# Substitutions in a minibinder against an exodeoxyribonuclease X-like domain protein

Our target is a bacterial Exodeoxyribonuclease X-like C-terminal domain-containing protein.

Target sequence: MSSNGSPVTGVIDENLVIIDFGKYEGKTVEQIAELDPVFYDRLASEKENGIFAIRRHRDKTFRLYLNPLSMMDH

Starting binder sequence: SELAEARALYEIDKGHVEKIERRLAEGKLSAEEKQTILDILKEQRIEAIEMAKDFPPLKAKWDNLVKRMEKAIKKIEASQ

In silico complex, binder last:
Amino acid sequence: MSSNGSPVTGVIDENLVIIDFGKYEGKTVEQIAELDPVFYDRLASEKENGIFAIRRHRDKTFRLYLNPLSMMDH
Amino acid sequence: SELAEARALYEIDKGHVEKIERRLAEGKLSAEEKQTILDILKEQRIEAIEMAKDFPPLKAKWDNLVKRMEKAIKKIEASQ
């Protein structure tokens, strides 16, 4: 495993990031890795492609969200 | 609380702002693209203000991003 952290959340701990889209909306990335490793692997691939990003929600949680800016690179 | 995570997020958001600034300077954005960027910036500005408040060691960095977001918002609104 890389010392640079998670393939999905980078240096931010996976138990601190809540997915904000899709069928696992509301679960932490750590929970997804346990529940559905295939979906987790897809998240890792999509992160590398810039499909989603992390933001801090007003309730002070970190969220994984679909990045609208990725669509503007086309 | 989570200073390292806040620092990592700053770099991410800084990259998003830089991309937006570059796209605005190119001057080829459609009306729909401008509205999408405007909606993103207004929401991210609120979040950046909270980051500056919640993470005092990073306040200067986050305040700078807020100012850049505000400048971009004004530029888009003036072009509509």

None of these binders has been made or tested, so every structure and binding effect is a prediction.

## K19R

Incorporating K19R into the binder is predicted to reduce affinity sharply. K19, on helix 1, forms a salt bridge with target D73, whereas the arginine candidate cannot be placed reliably on the target. Both side chains are positive, so we might infer that size or shape matters here. We keep the start as our working design.

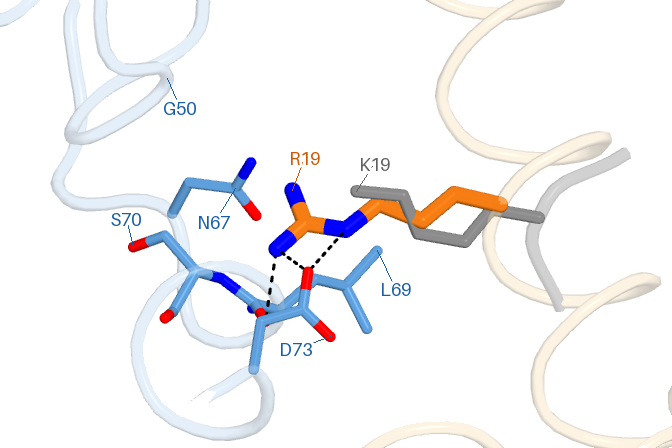
K19R, with the old side chain in gray, the new one in orange, and target residues including L69 and D73 in blue. In every panel, a dashed line is a polar contact in that particular model; the description keeps to bonds found in a majority of the models.

## F55Q

If the binder undergoes F55Q, its complex is expected to form about as readily. F55 lies in a loop against target R56, and glutamine finds no lasting contact. Other contacts shift, including the loss of binder E47's salt bridge to target R55. The aromatic ring seems dispensable, but with nothing gained, F55 stays.

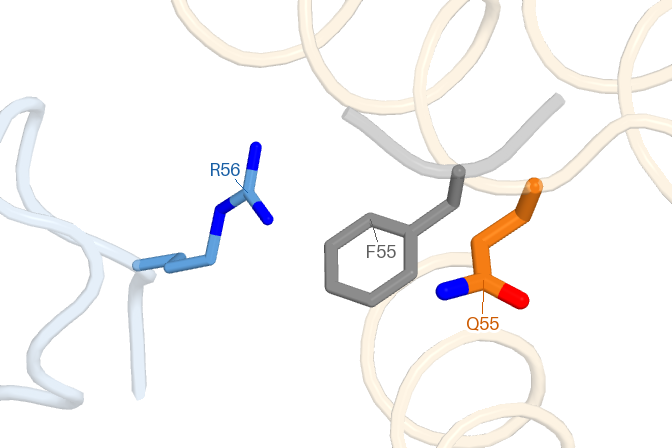
F55Q beside target R56.

## E47R

Following E47R, the modelled complex shows severely impaired binding. E47, on helix 2, pairs with target R55 and rests against R56. With arginine, no dependable binding arrangement emerges, plausibly because we have put a positive charge among the target's arginines. We set it aside.

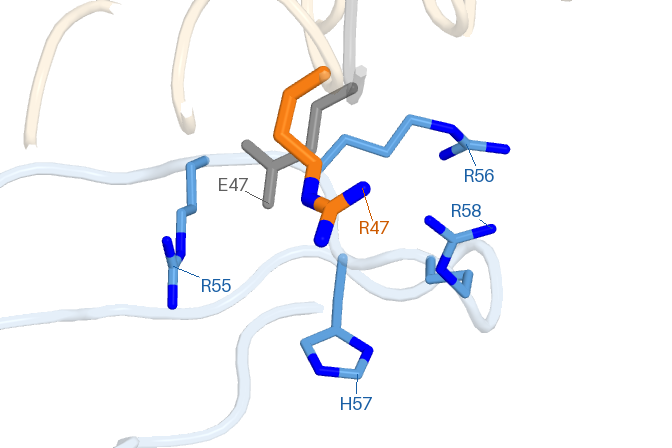
E47R with target R55, R56, H57 and R58.

## D54Q

Incorporating D54Q is predicted to cost a great deal of affinity. D54, on helix 2, makes salt bridges with target R56 and K60. Glutamine is longer and neutral, and the binder's placement becomes uncertain. That suggests a short acid suits this spot, and D54 remains.

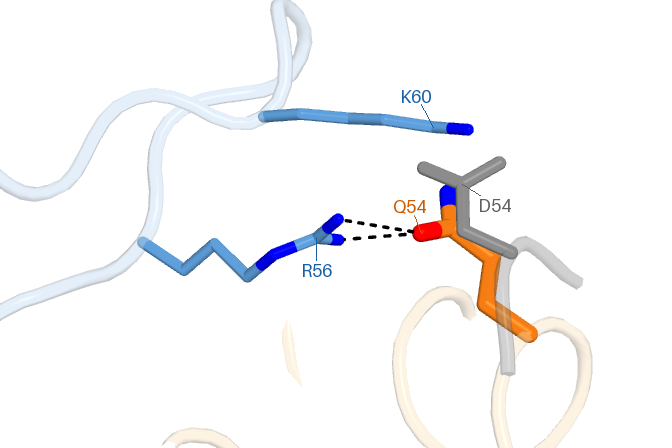
D54Q with target R56 and K60.

## E47G

If the binder undergoes E47G, its complex is expected to form less readily. Glycine removes the side chain that meets target R55 and R56, and we get no trustworthy bound structure. Lost packing could be responsible, as could glycine's tendency to loosen a helix. The working design stands.

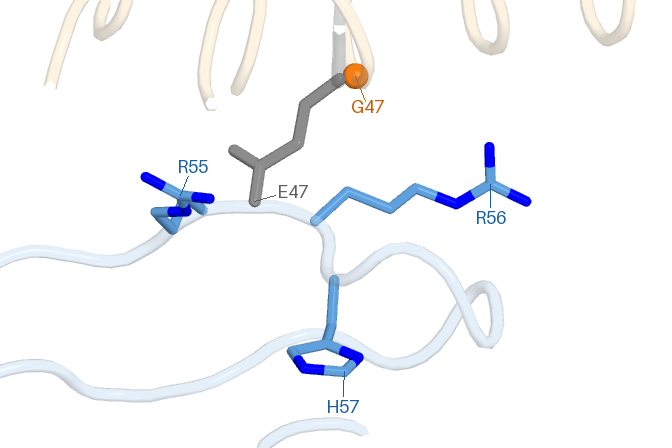
E47G with target R55, R56 and H57.

## E47V and D54L

Following E47V and D54L together, predicted binding is much weaker. Hydrophobic side chains replace the acids that pair with target R55, R56 and K60, and the candidate has no convincing fit. Given D54Q, we may suspect position 54, but we cannot separate the substitutions. Neither is kept.

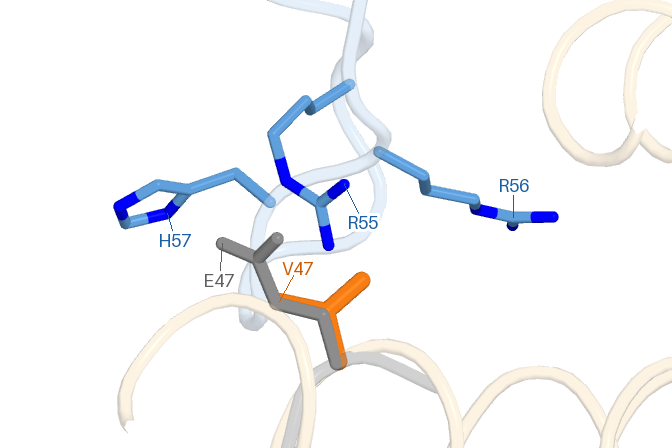
E47V with target R55, R56 and H57.

## E47L and E50D

Incorporating E47L and E50D is predicted to boost affinity greatly. Binder L47 gives up the salt bridge to target R55 and instead lies against R55 and R58. One helical turn along, E50 only grazes target K60, while the shorter D50 forms a salt bridge with R58. Binder D54 also gains packing against target R56.

Why might leucine suit such a positive patch? Arginine has a hydrocarbon stem as well as a charged tip, so leucine may cover the stems while aspartate answers the charge. The credit belongs to the pair, and this becomes our working design.

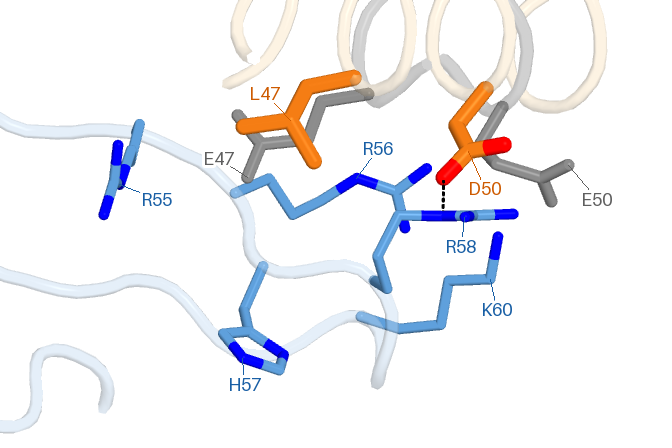
E47L and E50D with target residues including R55, R58 and K60.

## I12Q

If the binder undergoes I12Q, its complex is expected to form about as readily. Binder I12, on helix 1, just brushes target A53 and I54. Glutamine rests on A53 and hydrogen-bonds to the I54 backbone, while binder L9 loses contact with target R55. These effects may cancel, and we do not carry it forward here.

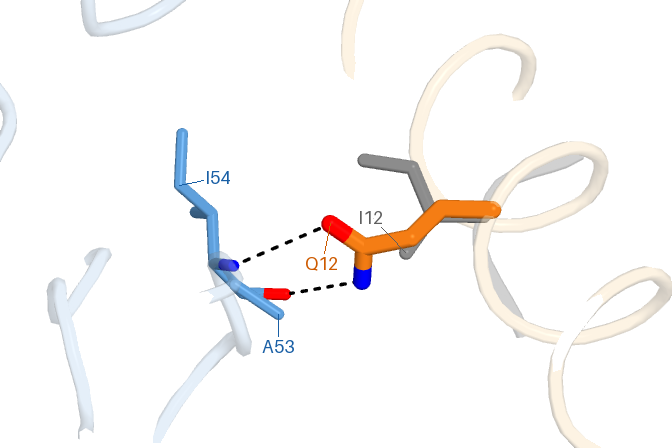
Binder I12Q with target A53 and I54.

## A8I and I40S

Following A8I and I40S, computed binding deteriorates badly. A8, on helix 1, scarcely reaches target V11, while I40, on helix 2, sits against target P68 and L69. The candidate cannot be positioned with confidence. Isoleucine might crowd position 8, or serine might leave a gap at 40. We keep neither.

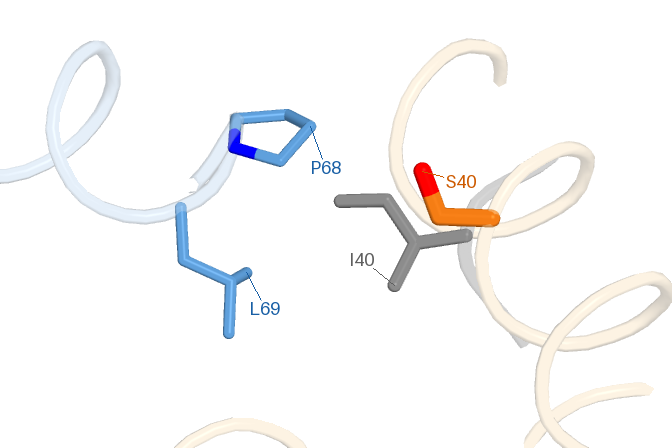
I40S laid onto the earlier design's pose, with target P68 and L69.

## R23L

Incorporating R23L is predicted to boost affinity. R23, on helix 1, hydrogen-bonds to the backbone of target M72, and leucine packs against that methionine instead. Binder I37 already touches M72, so leucine plausibly extends a hydrophobic cradle around it. L23 joins the working design.

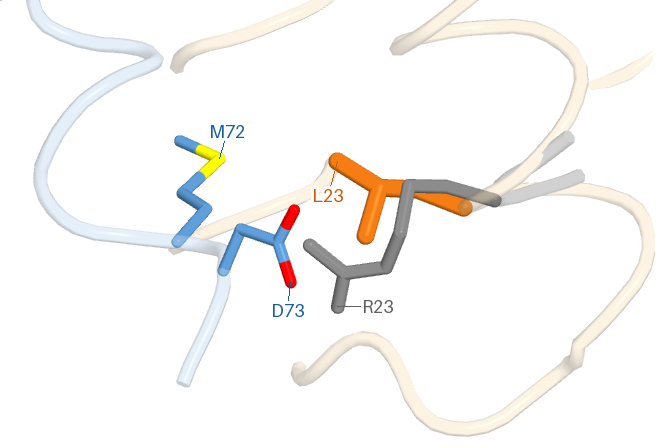
R23L with target M72 and D73.

## K19H

If the binder undergoes K19H, its complex is expected to form far less readily. In the working design, K19 lies along target L69 and hydrogen-bonds to its backbone. Histidine still touches L69 but bonds to target D73 instead, and binder H16 and I40 both lose contact with L69. Recalling K19R, we can infer that lysine's slender, flexible chain fits particularly well. K19 stays.

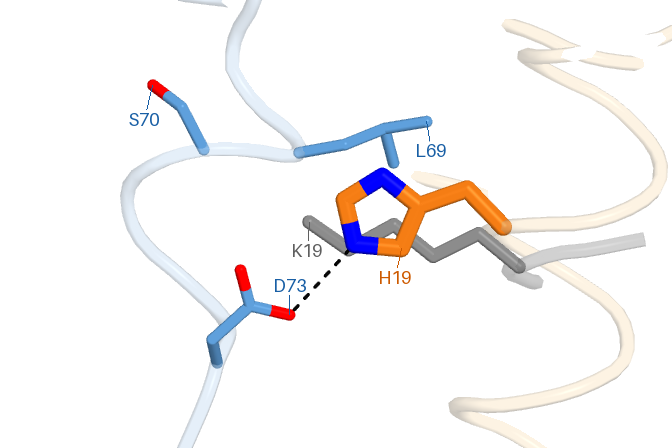
K19H with target L69, S70 and D73.

## I12Q and I40H

Following I12Q and I40H, the modelled complex shows improved binding. Binder Q12 again meets target A53 and the I54 backbone. At position 40, packing moves from target P68 and L69 to Y65 and P68, both reasonable partners for a histidine ring. Binder Q44 also gains a hydrogen bond to target R55.

I12Q alone makes little difference in an earlier background, which hints at H40, but we never see H40 without it. Both enter the working design.

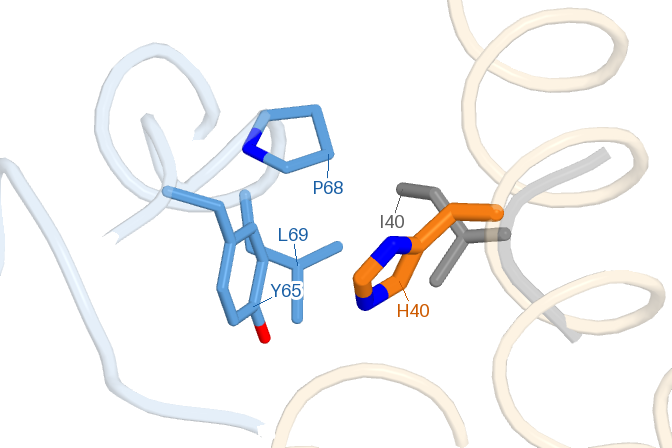
I40H with target Y65, P68 and L69.

## E33D

Incorporating E33D is not predicted to alter affinity appreciably. On helix 2, either acid rests against target M72, so this contact apparently tolerates a shorter side chain. We retain E33.

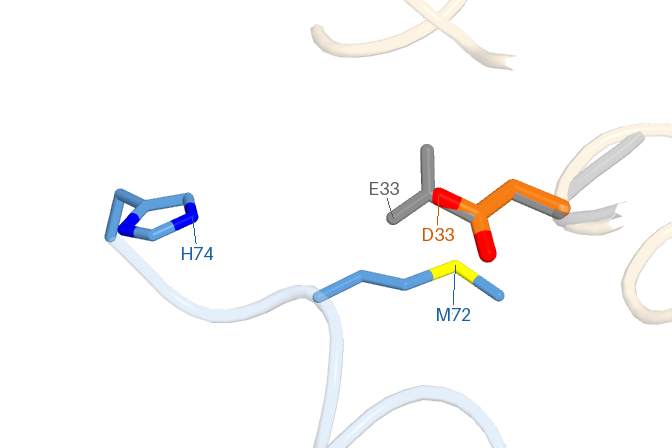
E33D with target M72 and H74.

## Q12T and E33K

If the binder undergoes Q12T and E33K, its complex is expected to form about as readily. Threonine loses the hydrogen bond to target I54 and only skims A53, while K33 keeps the contact with target M72 despite its reversed charge. Both positions look tolerant, unless opposing effects cancel. The working design is unchanged.

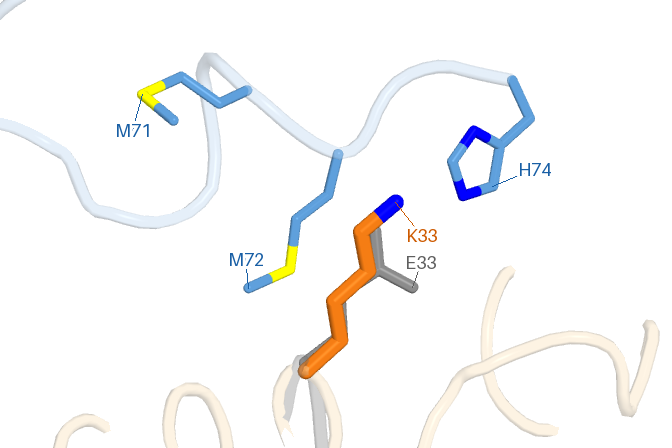
E33K with target M71, M72 and H74.

## F55Y

Following F55Y, predicted binding is essentially unchanged. Phenylalanine leans on target R56, whereas tyrosine makes only glancing contact with R56 and F62. As with glutamine, loosening this loop contact seems to cost little. We stay with F55.

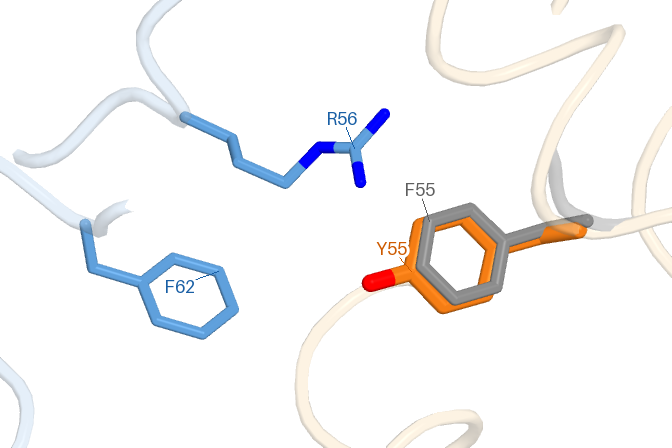
F55Y with target R56 and F62.

## L9M and Q12W

Incorporating L9M and Q12W is predicted to reduce affinity steeply. L9, on helix 1, nestles among target I12, I54, R55 and F62. Methionine picks up target R56 but loses both isoleucines. Tryptophan keeps the contact with target A53 without the bond to I54. Binder I12 and T12 also lack that bond at little apparent cost, so poorer packing at 9 or excess bulk at 12 is the likelier cause. Neither is kept.

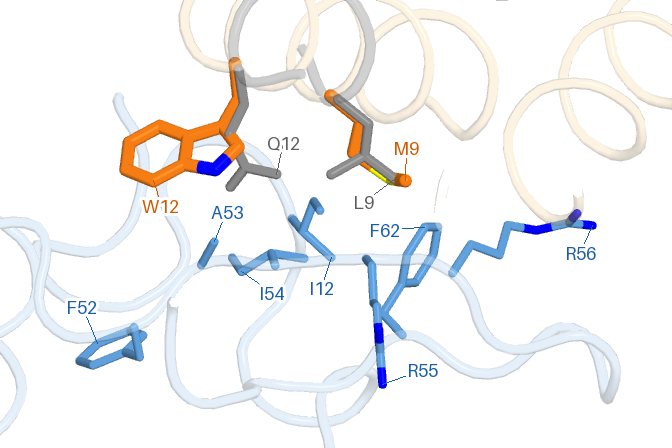
L9M and Q12W with target residues including I12, A53, I54 and F62.

## E5Q

If the binder undergoes E5Q, its complex is expected to form about as readily. Near the start of helix 1, glutamate and glutamine both lie against target I12 and F62, suggesting that this contact does not depend on charge. E5 stays.

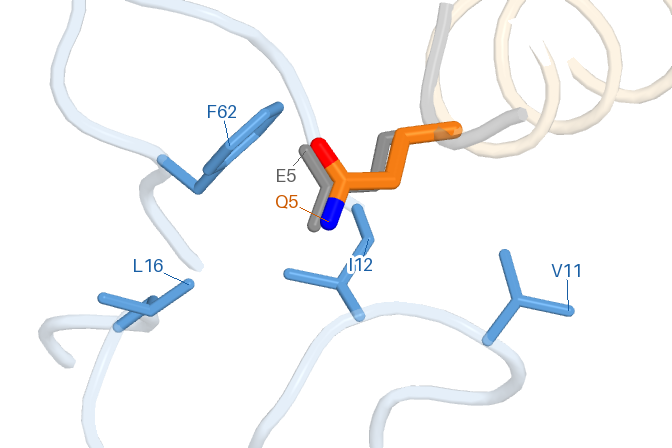
E5Q with target V11, I12, L16 and F62.

## What this target wants from a binder

Our best design carries I12Q, R23L, I40H, E47L and E50D. Its interface is modelled with confidence, and it is predicted to bind far better than the start.

Final binder sequence: SELAEARALYEQDKGHVEKIERLLAEGKLSAEEKQTILDHLKEQRILAIDMAKDFPPLKAKWDNLVKRMEKAIKKIEASQ

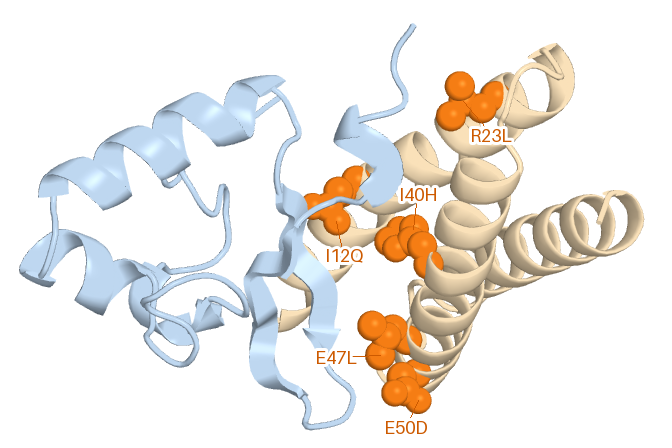
The whole final complex, with the target in pale blue, the binder in pale orange and the side chains that differ from the start as orange spheres.

Against the target's basic stretch from R55 to K60, the predictions favor acids surrounding a hydrophobic side chain. Binder E43 pairs with target R55, D50 with R58, and D54 with R56 and K60, while L47 packs between the arginines.

Around target Y65, P68, L69 and M72, they favor close packing, with leucine at binder position 23 and histidine at 40, the latter seen alongside Q12. They also favor lysine at 19, reaching target L69 and D73, and support keeping binder L9 among the target's hydrophobic residues. Binder positions 5, 33 and 55 look more forgiving.

They disfavor arginine or histidine at 19, arginine or glycine at 47, and losing the acid at 54. The pairs A8I with I40S and L9M with Q12W also fare poorly, though we cannot say which member of each is responsible.